# Tuning an antibody against a helical face of chorismate mutase

The starting design was an antibody Fv, a pair of heavy and light variable domains, modelled against a helical face of chorismate mutase from a Theionarchaea archaeon. Every structure and outcome described here came from prediction, and nothing was measured in the lab.

Target: MTLKELREKIDEIDRQLLLLLEQRMVVVDDVRRIKHEQGLPIEDPEREKKVKNKKSSVLSPSDIEQIFDVIMSIAKHRQQEGL

Starting design: VH: EVQLVESGGGLVQPGGSLRLSCAASGFTVSKHYIHWVRQAPGKGLEWVAYIISLLGQTSYADSVKGRFTISADTSKNTAYLQMNSLRAEDTAVYYCARPDSDYVDPRILAYWGQGTLVTVSS VL: DIQMTQSPSSLSASVGDRVTITCRASQSVYYFLAWYQQKPGKAPKLLIYSASNLQSGVPSRFSGSRSGTDFTLTISSLQPEDFATYYCQQHFILPPTFGQGTKVEIK

Structure prediction before any mutation:
Amino acid sequence: MTLKELREKIDEIDRQLLLLLEQRMVVVDDVRRIKHEQGLPIEDPEREKKVKNKKSSVLSPSDIEQIFDVIMSIAKHRQQEGL
Amino acid sequence: EVQLVESGGGLVQPGGSLRLSCAASGFTVSKHYIHWVRQAPGKGLEWVAYIISLLGQTSYADSVKGRFTISADTSKNTAYLQMNSLRAEDTAVYYCARPDSDYVDPRILAYWGQGTLVTVSS
Amino acid sequence: DIQMTQSPSSLSASVGDRVTITCRASQSVYYFLAWYQQKPGKAPKLLIYSASNLQSGVPSRFSGSRSGTDFTLTISSLQPEDFATYYCQQHFILPPTFGQGTKVEIK
Repeated sequence: MTLKELREKIDEIDRQLLLLLEQRMVVVDDVRRIKHEQGLPIEDPEREKKVKNKKSSVLSPSDIEQIFDVIMSIAKHRQQEGL
Repeated sequence: EVQLVESGGGLVQPGGSLRLSCAASGFTVSKHYIHWVRQAPGKGLEWVAYIISLLGQTSYADSVKGRFTISADTSKNTAYLQMNSLRAEDTAVYYCARPDSDYVDPRILAYWGQGTLVTVSS
Repeated sequence: DIQMTQSPSSLSASVGDRVTITCRASQSVYYFLAWYQQKPGKAPKLLIYSASNLQSGVPSRFSGSRSGTDFTLTISSLQPEDFATYYCQQHFILPPTFGQGTKVEIK
């Protein structure tokens, strides 16, 4: 398998990651809207801990935590005009 | 120019088999999602299956799972839909389609072939 | 599966009319909705994706909007070439599902 072929596989994997992140962001926006309507706190440390507490055969626990820290940070800082 | 051309439709008896072809030009079939979507006469559209050969991934509608197989042959730049155990309700025009490679979402079907008619009748 | 319900199933209109077609999802699909136009004997043609994004080469008289699980395709001034059947399709989750179609006929 050539370097070009491996890069094409990575490019498609990356596209799938972006689609999943996009879907995650719109669902999280909906969660925040519902929390606002119900007067609930934006932060949910127990939920965040649960999301990060996953196992992978390739990624270390530290890798998983670092990845989701970035994802959650971006989700919290997102600005969105209207819904 | 992106083009998709379906062929292989025809009349077949219930329980029979048929293989549809989706010949691609203007792009490499193995590097793109290829979908099959069908439309029964006078009816709406129903998604059937997709393949993305780069990752060896396929997906099927529940109505065809176990009976239909989607595949691609890079050397012929063609995708296929092998249809086995055909039923009257499989009667439809079958389209192949693909997304625009600029879109993140591969379920947005930007390019379509002309369709090929499959009739399943006794 | 997410069911997509279109209304009306058909309508009659004149050239120049403003036409609206609605599509309702059985659960939230957010903005992941596409619209297609299909003329008799032809393949569907993509008009709109992600609820409101106009596909390249599609006239600006077509527009899409979303309110919750309700989506609207609008043709601001109907042209002779717009008489066709229109389908919505959710692209949020598998399987992608289509509405049953809305036929726009000449009055």

Antibody residues carry the prefix H: or L: and are numbered sequentially along each chain, not by an antibody scheme. Residues without a prefix belong to the target.

The heavy chain covered one end of the site. In CDR-H1, H:K31 formed a salt bridge with E8, and H:Y33 hydrogen-bonded to E12, R15 and Q16. CDR-H2 laid H:I52, H:L54 and H:L55 over the stretch from E8 to I13, while CDR-H3 met R15, L18 and L19 in the middle. The light chain's aromatic residues covered the other end, from E22 to D30. Each new design was built on the best so far, the working design, and compared with it.

## The heavy chain from K9 to L19

The first design combined H:Y33K and H:L55K, and computed binding went down sharply. The tyrosine had supplied hydrogen bonds, and the leucine had rested against K9, E12 and I13. No reliable pose emerged for the mutant, so its contacts could not be read. A lysine at H:33 might have been repelled by R15, and one at H:55 by K9.

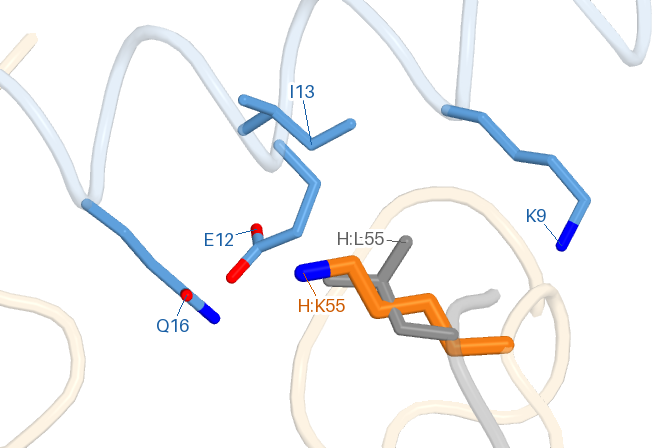
H:L55K beside K9, E12, I13 and Q16, with the old side chain in gray, the new one in orange and target residues in blue. These views use one predicted model apiece and draw its polar contacts as dashes; the text follows the consensus of the predictions, so the two can differ.

With H:Y33H and H:V104I, predicted binding improved. Histidine kept the hydrogen bonds to E12 and R15, although it gave up the one to Q16. Isoleucine, like valine, touched L18 and L19 and bonded to R15 through its backbone. Its extra carbon may have filled that greasy patch better, but the contacts showed no clear gain. Both mutations entered the working design.

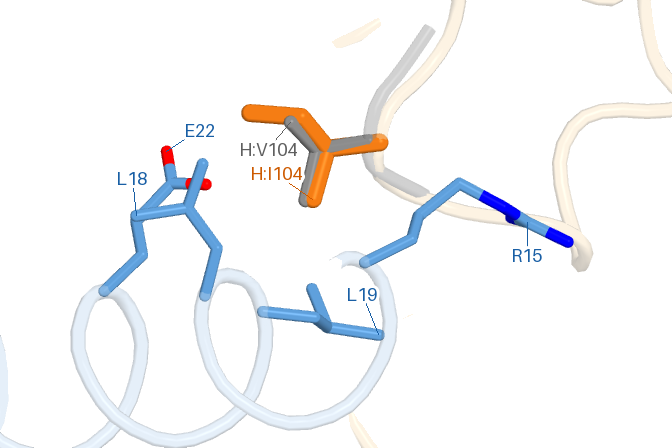
H:V104I with R15, L18, L19 and E22.

## CDR-H2 and CDR-L1

Pairing H:L55I with L:Y31R was predicted to be harmful. Isoleucine at H:55 still reached K9 and E12 but lost I13. The tyrosine at L:31 had hydrogen-bonded to E22 and leaned on V26, whereas arginine only grazed V26 and formed no salt bridge with the glutamate. The bonds from H:H33 to R15 and from L:Y30 to D30 also disappeared, so both ends of the interface seemed to loosen.

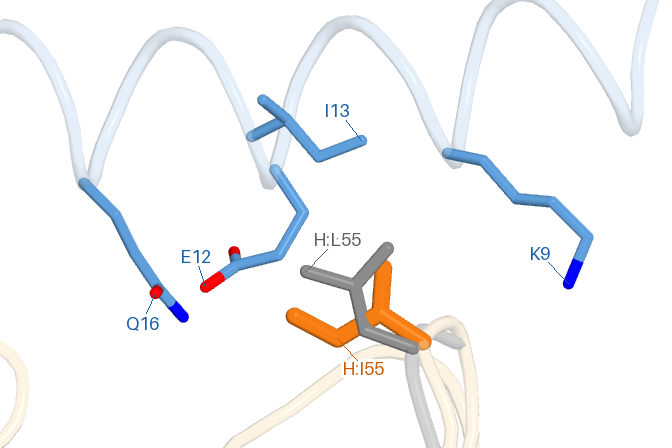
H:L55I with K9, E12, I13 and Q16.

Next came H:I52L, H:T58I and L:F32Y, and computed binding went up. The new hydroxyl at L:32 hydrogen-bonded to E22, while the ring stayed against E22 and Q23 and let go of V26. H:L52 touched E12 as isoleucine had, and H:58 had no lasting target contact in either form. Nearby, H:L54 shifted its packing from E8 to K9 and E12. The added hydrogen bond was an appealing explanation, though no mutation was tested alone. All three were carried forward.

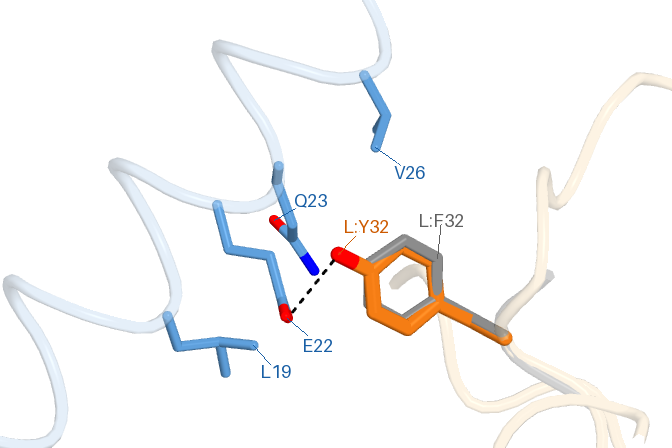
L:F32Y with L19, E22, Q23 and V26.

## The heavy-chain loops around E8, E12 and R15

Predicted binding was greatly reduced by H:L54T together with H:Y103D. H:L54 had lain against K9 and E12, with a backbone hydrogen bond to K9, while H:Y103 had only brushed R15. The model could not place this variant with confidence. Threonine may have been too short to cover the nonpolar stems of K9 and E12, and the aspartate added negative charge facing an already acidic surface.

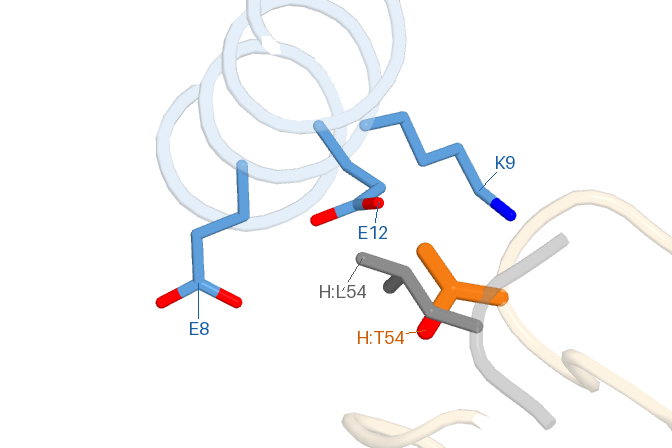
H:L54T with E8, K9 and E12.

The combination of H:Y103S and H:D105N was predicted to be helpful. Serine skimmed R15 just as tyrosine had, and asparagine kept the aspartate's contact with L19, so the contacts did not explain the gain. One possibility is that a neutral amide was easier to bury against leucine than a charged carboxylate. Evidently H:103 did not need a ring. This pair joined the working design.

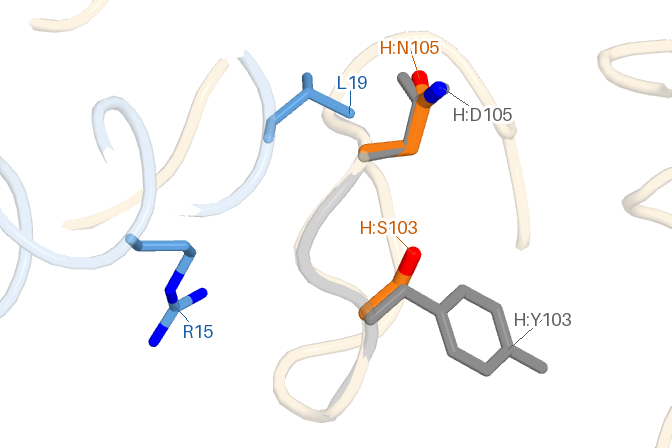
H:D105N and H:Y103S with R15 and L19.

Introducing tyrosines through H:K31Y and H:I104Y sent computed binding far down. At H:31, a hydrogen bond replaced the salt bridge to E8. H:I104 had by then settled against R15, L18 and L19; tyrosine kept L19 but turned toward E22, hydrogen-bonding to it and leaving R15 and L18. A backbone bond from H:S101 to R15 was lost too. The new hydrogen bonds apparently could not pay for what they displaced.

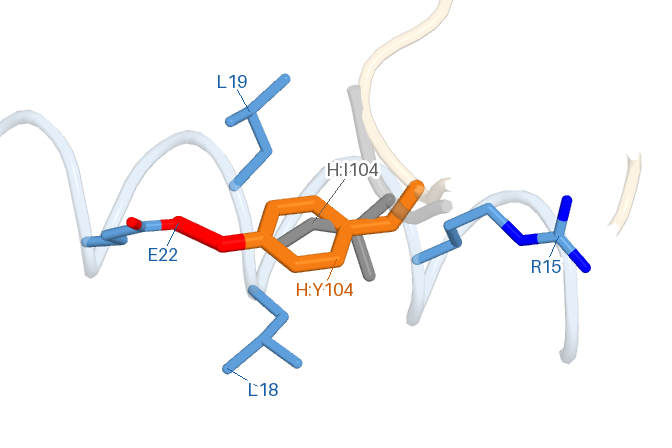
H:I104Y with R15, L18, L19 and E22.

The design carrying H:S53A and H:L55I had reduced predicted binding. Neither serine nor alanine at H:53 held a steady contact with the target. This time isoleucine at H:55 retained K9 and I13 but lost E12, and H:K31 no longer lay against E8. Isoleucine branches closer to the backbone than leucine, which may have kept it from spanning the same patch.

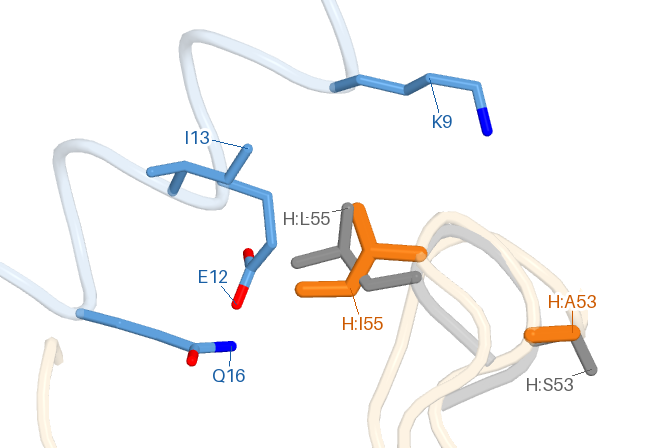
H:L55I and H:S53A with K9, E12, I13 and Q16.

H:L52A with H:S101K was predicted to be very harmful. The leucine had covered E12, and the serine's backbone had bonded to R15. With no trustworthy pose for the variant, the cause remained a guess: alanine could have left a gap over E12, and lysine could have brought bulk and positive charge too near R15.

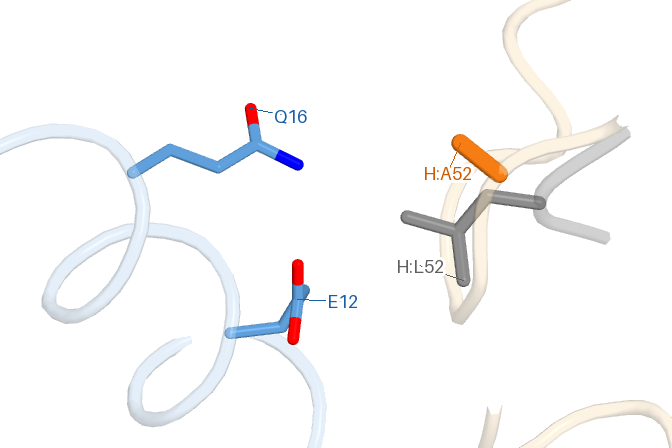
H:L52A laid onto the working design's pose, with E12 and Q16.

Computed binding dropped steeply with H:L54R and H:I104K. Both replaced a hydrophobic contact residue with a long, positive one, and the prediction failed to settle on a pose. H:L54 had sat next to K9, and H:I104 next to R15, L18 and L19. Each new charge would probably have faced a like charge, despite the glutamates nearby.

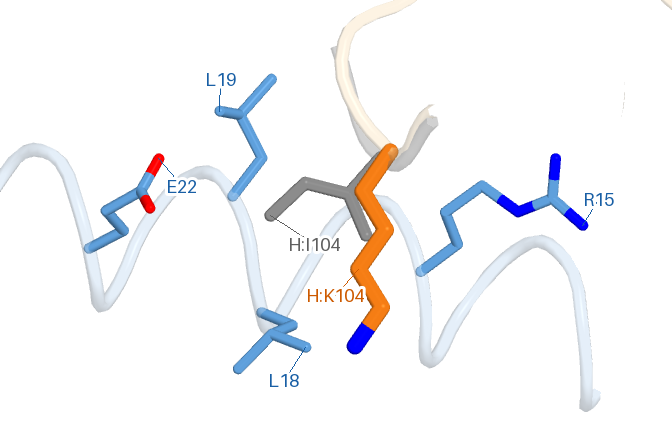
H:I104K laid onto the working design's pose, with R15, L18, L19 and E22.

H:K31Y returned alongside H:I104E, and predicted binding was heavily reduced. The tyrosine again traded the E8 salt bridge for a hydrogen bond. Glutamate at H:104 lost the isoleucine's packing and ended up near E22, a like charge. That suggested a poor fit for an acid here, though H:K31Y could have accounted for part of the drop in both designs that contained it.

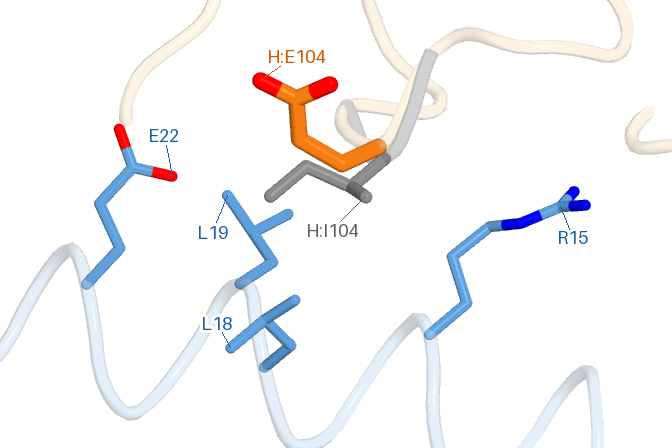
H:I104E with R15, L18, L19 and E22.

## The surroundings of Q16

With H:H33R and H:R107F, computed binding went down. By this stage H:H33 made only glancing contact with E12 and Q16, and arginine did no more, gaining no salt bridge. H:R107 had lightly touched L19 and Q23, while phenylalanine found no steady partner. Contact with L19 passed from H:N105 to H:P106, hinting at a shift in CDR-H3, but these small changes did not clearly account for the loss.

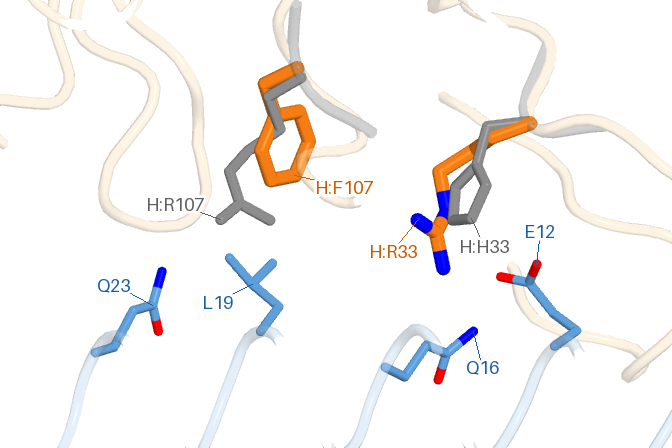
H:H33R and H:R107F with E12, Q16, L19 and Q23.

Combining H:L55I with H:Q57N brought a large fall in predicted binding. As in the design with H:S53A, isoleucine lost E12 and H:K31 lost its packing against E8. Asparagine kept the glutamine's hydrogen bond to Q16. The steeper fall here suggested a cost to the shorter amide, perhaps strain in reaching Q16, though the contacts did not show one.

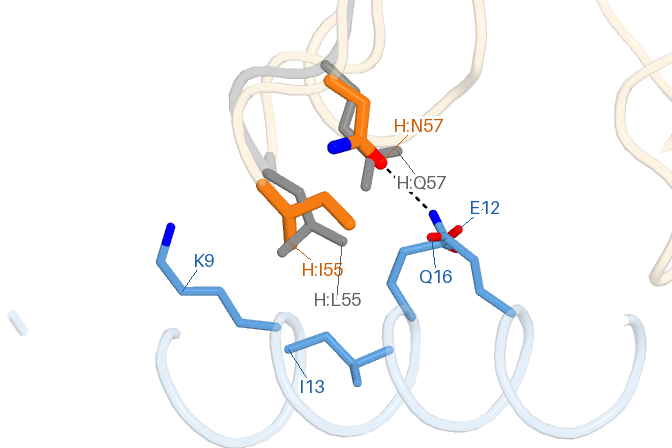
H:L55I and H:Q57N with K9, E12, I13 and Q16.

## CDR-L1 and CDR-H3, from R15 to D30

In the light chain, L:Y30R and the reversion L:Y32F were together predicted to be strongly harmful. L:Y30 had covered V26, V27 and D30 and hydrogen-bonded to D30. Arginine kept only V26 of these, and its new salt bridge to D29 came with an approach to the like-charged R78. Phenylalanine at L:32 lost the hydrogen bond to E22 and moved from Q23 to V26. CDR-H3 contacts with R15 and L19 were also reshuffled. The salt bridge seemed a poor exchange for what the tyrosines had provided.

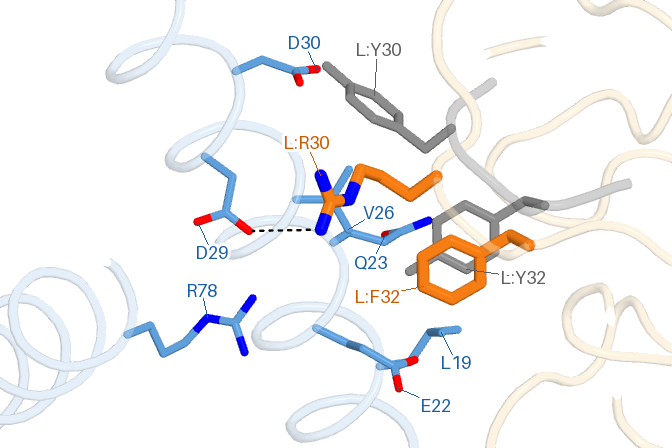
L:Y30R and L:Y32F with L19, E22, Q23, V26, D29, D30 and R78.

Predicted binding was reduced when H:I104P, H:R107L and L:Y31R were made together. Proline kept only a faint touch on L19 where isoleucine had spanned R15, L18 and L19. Leucine at H:107 lost the arginine's light contacts, and arginine at L:31 once more failed to replace the tyrosine's bond to E22. Each mutation gave up contact, so any of them could have contributed.

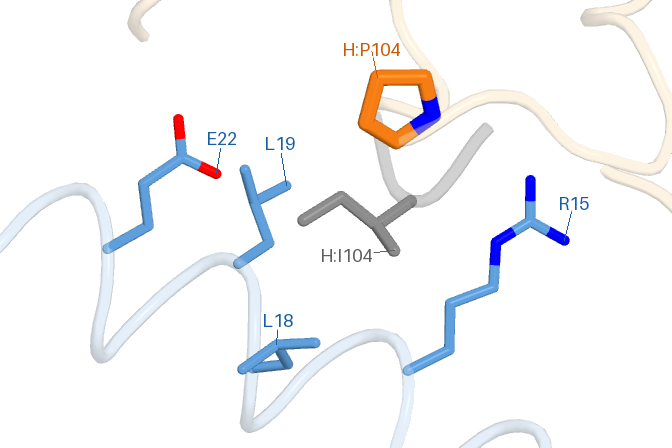
H:I104P with R15, L18, L19 and E22.

## The whole interface

The best design overall was the one completed by H:Y103S and H:D105N, which also carried H:Y33H, H:V104I, H:I52L, H:T58I and L:F32Y. Its predicted binding was much improved over the start, and its modelled interface was moderately confident.

Final design: VH: EVQLVESGGGLVQPGGSLRLSCAASGFTVSKHHIHWVRQAPGKGLEWVAYILSLLGQISYADSVKGRFTISADTSKNTAYLQMNSLRAEDTAVYYCARPDSDSINPRILAYWGQGTLVTVSS VL: DIQMTQSPSSLSASVGDRVTITCRASQSVYYYLAWYQQKPGKAPKLLIYSASNLQSGVPSRFSGSRSGTDFTLTISSLQPEDFATYYCQQHFILPPTFGQGTKVEIK

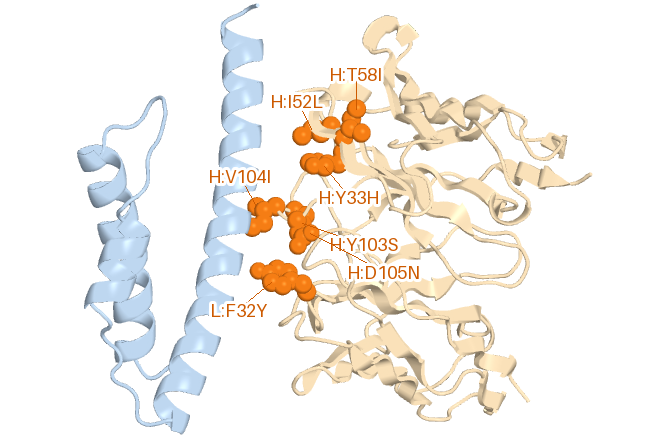
The final complex, with the target in pale blue, the antibody in pale orange and the side chains that differ from the start as orange spheres.

Because mutations always came in groups, the preferences at single positions are inferences. At the heavy-chain end, the predictions favored a lysine at H:31 to pair with E8, leucines at H:52, H:54 and H:55 to cover K9, E12 and I13, and a glutamine at H:57 to reach Q16. In the middle, they favored isoleucine at H:104 against R15, L18 and L19, a neutral asparagine at H:105, and serine at H:101, whose backbone met R15. In the light chain, they favored tyrosines at L:30, L:31 and L:32, with hydroxyls for D30 and E22, while L:F92 held Q23 throughout the successive working designs.

The predictions argued against shortening the CDR-H2 contact residues, swapping H:L55 for isoleucine, or putting a charge, an aromatic ring or proline at H:104. They also argued against chasing the target's acids with new lysines or arginines, since every design that added one had lower computed binding. On this charged surface, the model preferred well-fitted aliphatic side chains and neutral hydrogen-bond donors.